Client: What is the target, and where does the binder sit?

Consultant: It is an activator of Hsp90 ATPase-like protein from Georgenia, possibly one domain of it. The site is mainly a face of beta strands, where a three-helix minibinder sits.

Client: Here is the target sequence: MGIRGQEQQVGDERLEAATGRSRAAWYTLLDDAGAREWDHARIARWLGGEHDVDAWWAQSVTVGYEQARGLRLPGQSSLGHFEAGVTRTLHATAEQVWPYLGEEDLRSDWLDVDWPLVGATEPRSLRLRGDDGSRVSVLLQAVPPGRDGRAKVRVAVQHTRLPGADAVAETKEFWRACLDRLAAAVGSGS

And the starting binder: RRGEPFTPEERAELFRAFQGIEEAMRQAEDGDPNLNPDDVELMWEMEERNPEEFDEVMEEFYEQQ

The predicted pose of the binder on its target:
């Protein structure tokens, strides 16, 4: 269920009937309270605690407010988790790269970690459980060949649920080094 | 809750999350993608809830790309 779709199904009439105020009135009240400086959980708790808004409606108003006001820290989800995302384009086809994601021996050539496999959707997505409860997704995205006509594929890494904001830059550097090794491994075996 | 089938609305939401992730990667090229972290969180929530149906939706999404 998408955030936009949920808001459309609920409608302004349902929100007002359930909470006693229109969407615009809630956003004004939140602005006046200084909610632009708050995280998601604080906004939701304020709605529930100060204004007796039912938990489901408090989440709906909070999400809508955050979207309307552009309120998110870099890499921060609505659950407060931090993530690092990096990409690298390789001169190879997805079929040439996928074995380096899906086969453990080939994967260890560029990603030397002991992270359990969560799942794979061949030939597109590899998902691993990282350290400390973090989550890792590696995706392959087909892209048009460059001007030289060589095949290209984009490798994208999403490493989420990092232990804090200060881990984001370090994690990006880790993955950039890993993707350099992947590029070298694919090039030498292609 | 594990193994619970996705509703049509949940499937559509997951489809939109995949679309958002794919578009962010396309726009980034060789840079850092400007992903919406909520799309990534939804992906992991749905995968944990029903891995088999998650894979079916992802396969369906990529067949349409």
């Amino acid at each position: 269920m998408g955030i936009r779709g949920q808001e459309q199904q609920v409608g302004d009439e349902r929100l007002e009937a359930a909470t006693g105020r229109s969407r615009a009135a809630w956003y004004t009240l939140l602005d006046d309270a200084g909610a632009r400086e708050w995280d998601h959980a604080r906004i939701a708790r304020w709605l529930g605690g100060e204004h007796d808004v039912d938990a489901w409606w408090a989440q709906s108003v909070t999400v809508g407010y955050e979207q309307a006001r552009g309120l998110r820290l870099p890499g921060q989800s609505s659950l407060g988790h931090f993530e690092a995302g990096v990409t690298r384009t390789l001169h190879a086809t997805a079929e040439q790269v996928w074995p380096y994601l899906g086969e453990e021996d080939l994967r260890s050539d560029w990603l030397d970690v002991d992270w359990p496999l969560v799942g794979a959707t061949e030939p597109r997505s590899l998902r691993l459980r990282g350290d400390d409860g973090s989550r890792v997704s590696v995706l392959l995205q087909a892209v048009p060949p460059g001007r030289d006509g060589r095949a290209k594929v984009r490798v994208a890494v999403q490493h989420t649920r990092l232990p804090g904001a200060d881990a984001v830059a370090e994690t990006k550097e880790f993955w950039r080094a890993c993707l350099d090794r992947l590029a070298a491994a694919v090039g030498s075996g292609s | 809750r594990r193994g619970e089938p996705f509703t049509p609305e949940e499937r559509a939401e997951l489809f939109r999350a995949f679309q958002g992730i794919e578009e962010a990667m396309r726009q980034a090229e060789d840079g850092d993608p400007n992903l919406n972290p909520d799309d990534v969180e939804l992906m992991w929530e749905m995968e944990e809830r029903n891995p088999e149906e998650f894979d079916e939706v992802m396969e369906e999404f990529y067949e349409q790309q």

Consultant: All the structures and binding outcomes here are predicted, not measured. Each variant mutates the parent sequence, meaning the best binder so far.

Client: How does a variant with Q27→R, E29→D and E59→R stack up against the start?

Consultant: Ahead in predicted binding, so it becomes the parent sequence. In helix 1, where Q27 has no stable partner, R27 pairs with target D54 and rests on W56. Loop residue D29 trades backbone hydrogen bonds to target T87 and R154 for a salt bridge to R14, while R59 in helix 3 engages target T121 and E122. The binder also shifts, so no mutation earns sole credit.

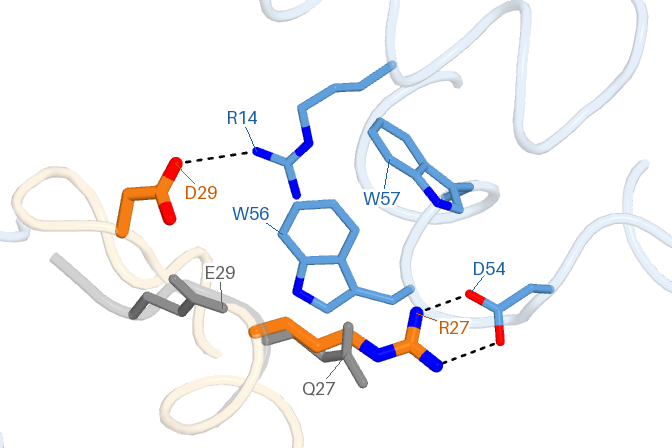
Q27→R and E29→D near target R14, D54 and W56, with the old binder overlaid on the new pose, old side chains gray, new ones orange and target residues blue. Throughout, dashed lines are the polar contacts of just the one model drawn; the discussion ignores those that don't recur across predictions.

Client: Is P33→A with E41→R stronger, weaker or unchanged?

Consultant: Essentially unchanged in the prediction, so the parent sequence stays. Binder A33 keeps proline's contact with target G85 and V86 and adds a backbone hydrogen bond to G85. In helix 2, R41 forfeits salt bridges to target R135 and R161. Gain and loss may cancel.

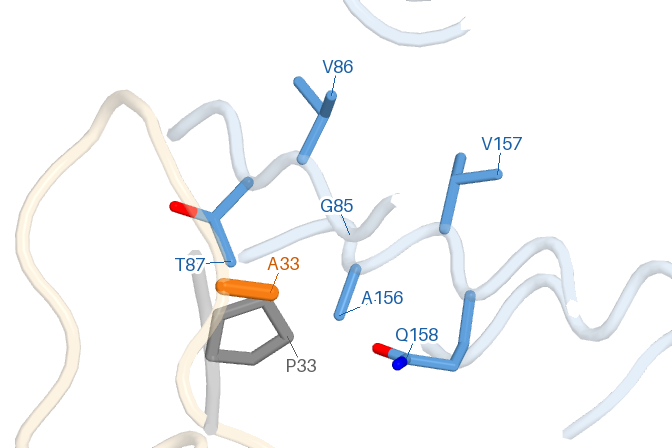
P33→A beside target G85, V86 and T87.

Client: Assume R27→E, E41→V and W44→Y go in. Is binding predicted to drop?

Consultant: Yes, it is predicted to drop, and they are discarded. Binder positions 27 and 41 lose their salt bridges. In helix 2, Y44 keeps only R135 from tryptophan's broad footing on target V118, R127, R135, V136 and S137, and the pose moves.

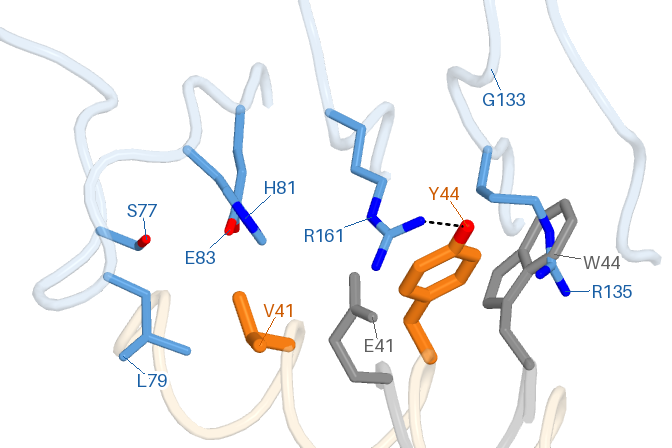
W44→Y and E41→V near target L79, H81, R135 and R161.

Client: How does R26→E with L35→F compare with the parent sequence?

Consultant: Far ahead in modelled binding, and both carry forward. The binder's loop residue F35 keeps leucine's contact with target Q158 and also reaches L139, plausibly covering more nonpolar surface. E26 loses arginine's backbone hydrogen bonds to target Q141 and R154, though an acid may suit this arginine-rich face. Their shares can't be separated.

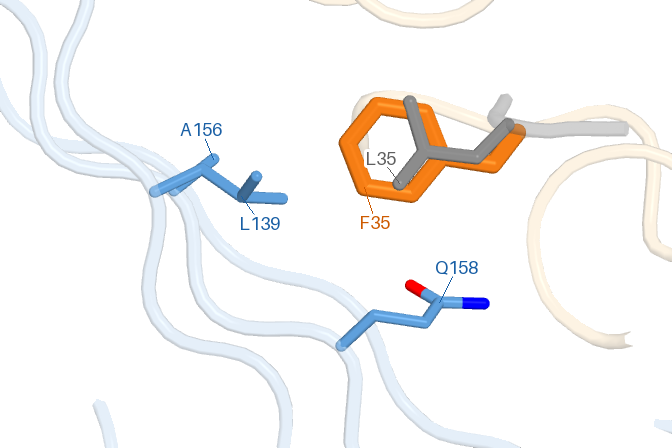
L35→F with target L139, A156 and Q158.

Client: Which bin fits D32→P, E47→T and M58→E: stronger, weaker or no change?

Consultant: No real change is predicted, so none is kept. Binder positions 32 and 47 give up salt bridges to target K172 and R127. In helix 3, E58 hydrogen-bonds to target T121 and S125, which methionine simply lies against, and pairs with R127, perhaps compensating.

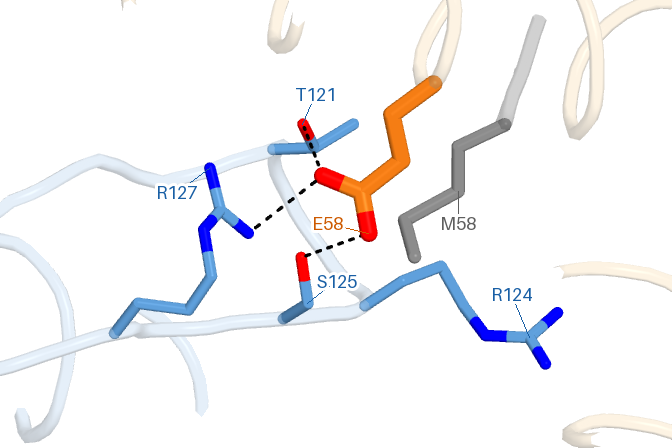
M58→E among target T121, S125 and R127.

Client: With G31→Y and N36→Q, should binding fall?

Consultant: Yes, it is predicted to fall sharply, so the parent sequence stands. Binder G31 bonds backbone to backbone with target T87. Tyrosine loses that link, and neighboring D30 loses its hydrogen bonds to target T87 and T89. The loop probably needs glycine's small size or flexibility, although Q36, now against target Q59, may contribute.

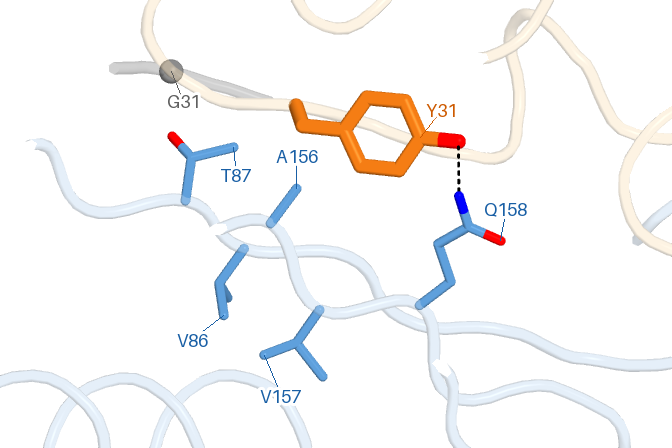
G31→Y near target V86, T87 and Q158, with the old binder overlaid on the new pose.

Client: Where does N36→Q with D38→K stand?

Consultant: Behind in predicted binding, so it is set aside. Neither binder position makes much contact before or after, and the contacts explain little, though binder E41 loses its hydrogen bond to target H81. This milder loss with the same N36→Q suggests that G31→Y drives much of the previous one.

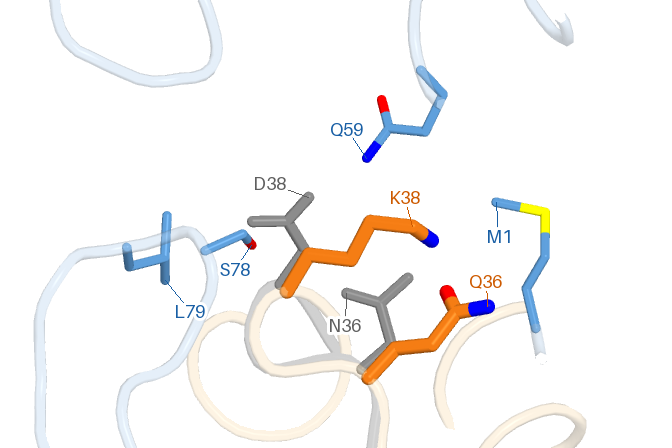
D38→K and N36→Q near target Q59, S78 and L79.

Client: Would you class N34→D with E47→R as stronger, weaker or the same?

Consultant: Weaker, as computed, and neither is retained. In helix 2, E47 forms a salt bridge with target R127, whereas R47 puts like charges together. That repulsion may outweigh its new hydrogen bond to the backbone of target V118. Binder position 34 loses only a glancing contact with target S60.

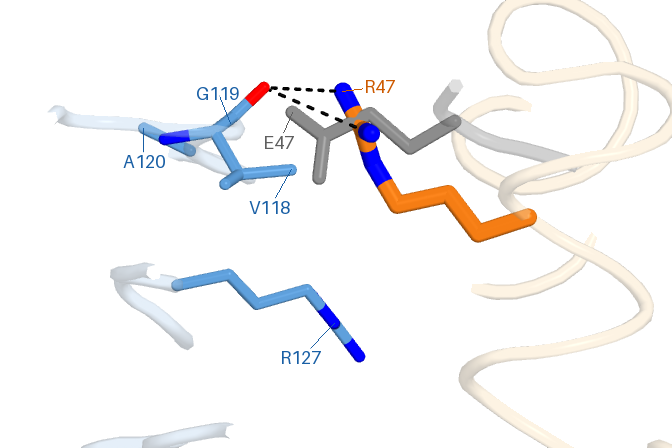
E47→R beside target V118 and R127.

Client: Suppose P33→F and D38→P are introduced. Does predicted binding drop?

Consultant: Yes, a drop is predicted, so the parent sequence holds. Binder F33 gains a backbone hydrogen bond with target G85 but loses proline's snug fit against G85 and V86. P38 remains peripheral, though proline could disturb helix 2.

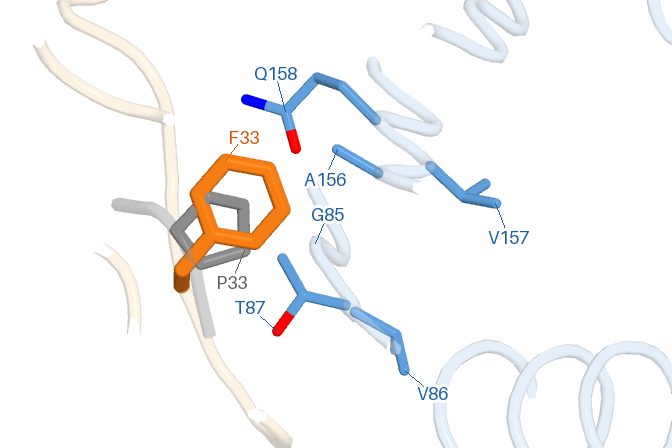
P33→F near target G85, V86 and T87.

Client: How does W44→F with D55→E measure up?

Consultant: It trails in predicted binding and is not kept. Binder F44 reaches target T160 but loses tryptophan's contacts with V118 and R127, and its ring cannot supply the hydrogen bond to S137. In helix 3, E55 adds a salt bridge to target R127, apparently without making up the difference.

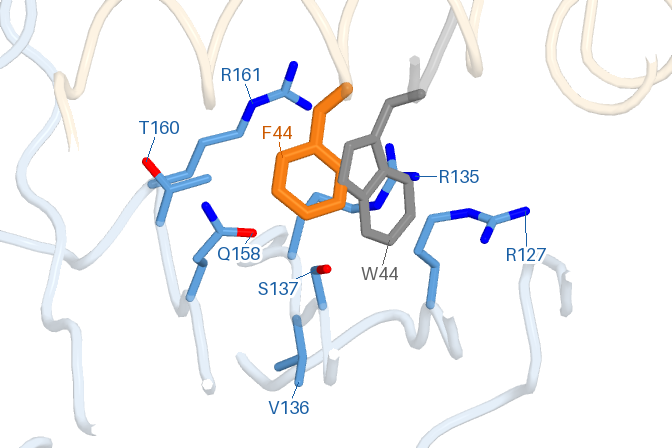
W44→F among target R127, R135, S137 and T160.

Client: Stronger, weaker or no change for G20→S with V40→F?

Consultant: Stronger, by prediction, making this the parent sequence. In helix 2, V40 rests only on target Q158, while F40 spreads across S137, L139 and Q158. Binder S20 merely grazes target W56. The ring's wider coverage is the likelier cause, but no variant isolates it.

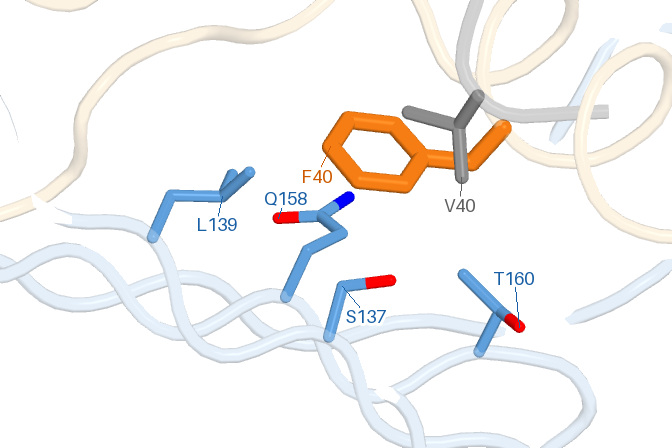
V40→F with target S137, L139, Q158 and T160.

Client: If A28→E, P37→Y and W44→Q are made, is binding expected to decline?

Consultant: Yes, a steep decline is expected, and all are rejected. Binder E28 adds contact with target W56, and Y37 with target G75 and Q158. Binder Q44 hydrogen-bonds to target T160 but leaves V118, R127 and V136. Binder F35 also loses target Q158, and E41 its salt bridge to target R161, so the damage looks distributed.

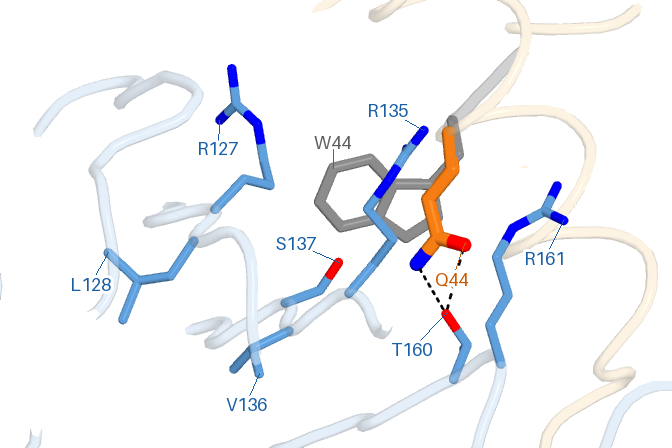
W44→Q near target R127, R135, V136 and T160.

Client: How does E22→M with D55→K fare against the parent sequence?

Consultant: Behind in computed binding, so neither carries forward. In helix 1, M22 keeps the backbone hydrogen bond to target Q141 but loses glutamate's side-chain bond. Binder K55 loses aspartate's hydrogen bond to target T121 and brings positive charge toward a basic region, which may also hurt.

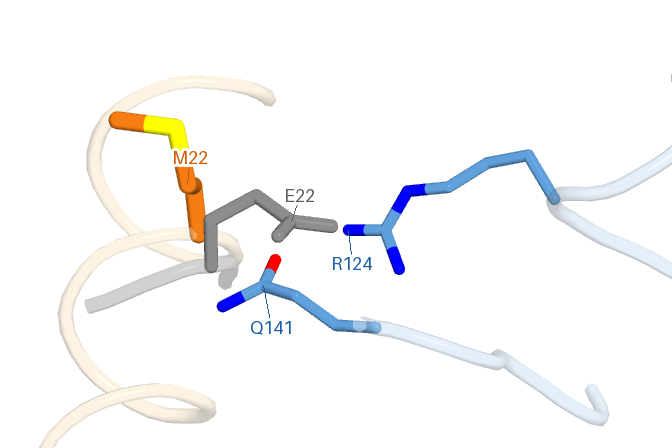
E22→M beside target R124 and Q141.

Client: Where would you sort W44→E with D55→E: stronger, weaker or unchanged?

Consultant: Stronger in the prediction, and it becomes the parent sequence. Binder E44 surrenders much of tryptophan's coverage but stays against target R135, hydrogen-bonds to T160 and forms a salt bridge with R161. Binder E55 loses the bond to target T121. Since D55→E also appears in the losing W44→F variant, charge pairing at 44 is the likelier explanation, though the parents differ.

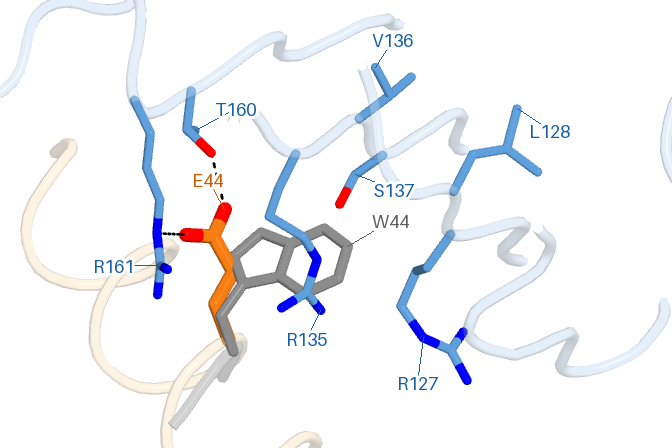
W44→E among target R135, T160 and R161.

Client: Assume I21→T, E44→Q and E47→A. Is a loss of binding predicted?

Consultant: Yes, a large loss is predicted, so the parent sequence stays. Binder Q44 loses the bonds to target T160 and R161, and A47 the salt bridges to target R127 and R135. Binder position 21 remains marginal beside target L139. The pose shifts, plausibly because these acids help anchor helix 2.

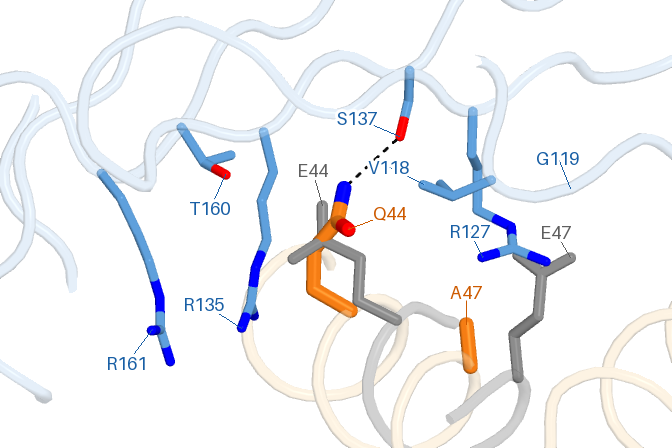
E44→Q and E47→A near target R127, R135, T160 and R161.

Client: How does P33→I with M58→F stack up?

Consultant: Roughly level in predicted binding, so it is not adopted. Binder I33 preserves proline's contacts with target G85, V86 and T87 and adds a backbone hydrogen bond to G85. Binder F58 lies against target T121 and S125 as methionine does. Similar packing probably explains the tie.

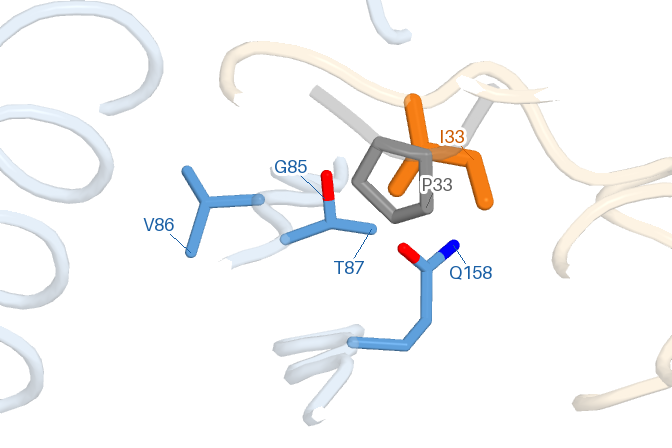
P33→I beside target G85, V86 and T87.

Client: Do E22→Y, P37→N and E44→S make a stronger binder, a weaker one or neither?

Consultant: A weaker one, as modelled, and they are left out. Binder Y22 gains contact with target L139 but loses the salt bridge to R124. Binder S44 seems too short to keep the bonds to target T160 and R161. At the start of helix 2, N37 meets target S77 and E83 much as proline does.

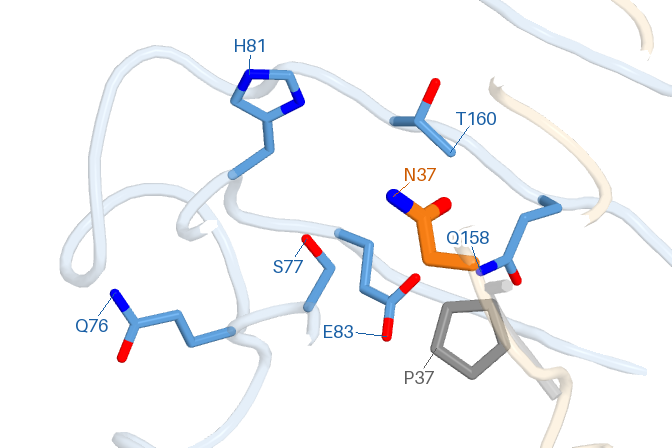
P37→N near target S77, H81 and E83.

Client: Given F35→Q and E48→W, is binding predicted to weaken?

Consultant: Yes, it is predicted to weaken, so neither is taken up. Binder Q35 only brushes target Q158, where the ring sits against both A156 and Q158. In helix 2, W48 finds no lasting partner, whereas glutamate pairs with target R129 and R135. Either loss could be responsible.

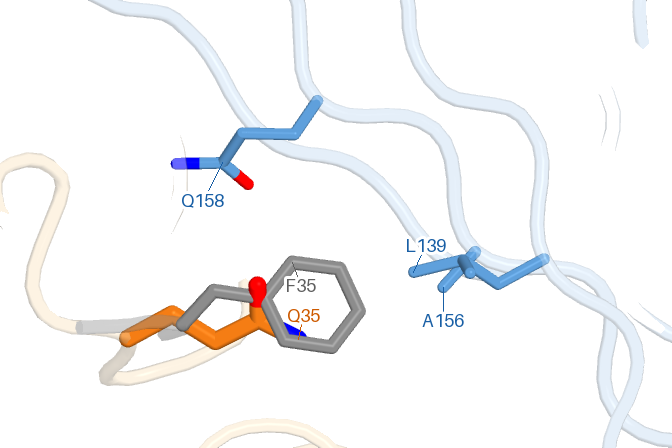
F35→Q with target L139, A156 and Q158.

Client: Which design is best overall?

Consultant: The one combining G20→S, R26→E, Q27→R, E29→D, L35→F, V40→F, W44→E, D55→E and E59→R. It is predicted to bind far better than the start, with a confidently modelled interface. Its sequence is: RRGEPFTPEERAELFRAFQSIEEAMERADDGDPNFNPDDFELMEEMEERNPEEFEEVMREFYEQQ

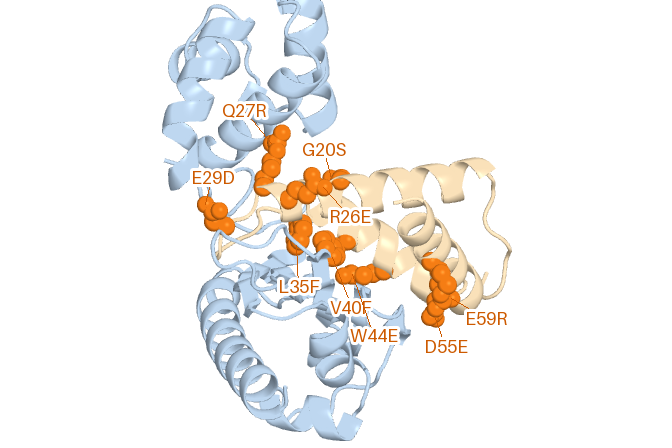
The whole final complex, with the target pale blue, the binder pale orange and side chains that differ from the start as orange spheres.

Client: What does this target want from a binder?

Consultant: The predictions favor a nonpolar center flanked by acids, though mutations come in groups, so individual preferences are inferences. In the center, binder M25 and the aromatic F35 and F40 cover the target's strands around L139, A156 and Q158. Binder E44, E47 and E48 meet the cluster of target R127, R129, R135 and R161, while binder E22 engages target R124 and Q141.

In the binder's loop, they favor D30 and G31 for hydrogen bonds to target T89 and T87. Binder position 33 appears to accept proline, alanine or isoleucine, and position 58 also seems tolerant. They disfavor bulk at binder position 31, glutamine at 35, positive charge at 47 or 55, and replacing the glutamates at 22, 44 or 48 with neutral side chains.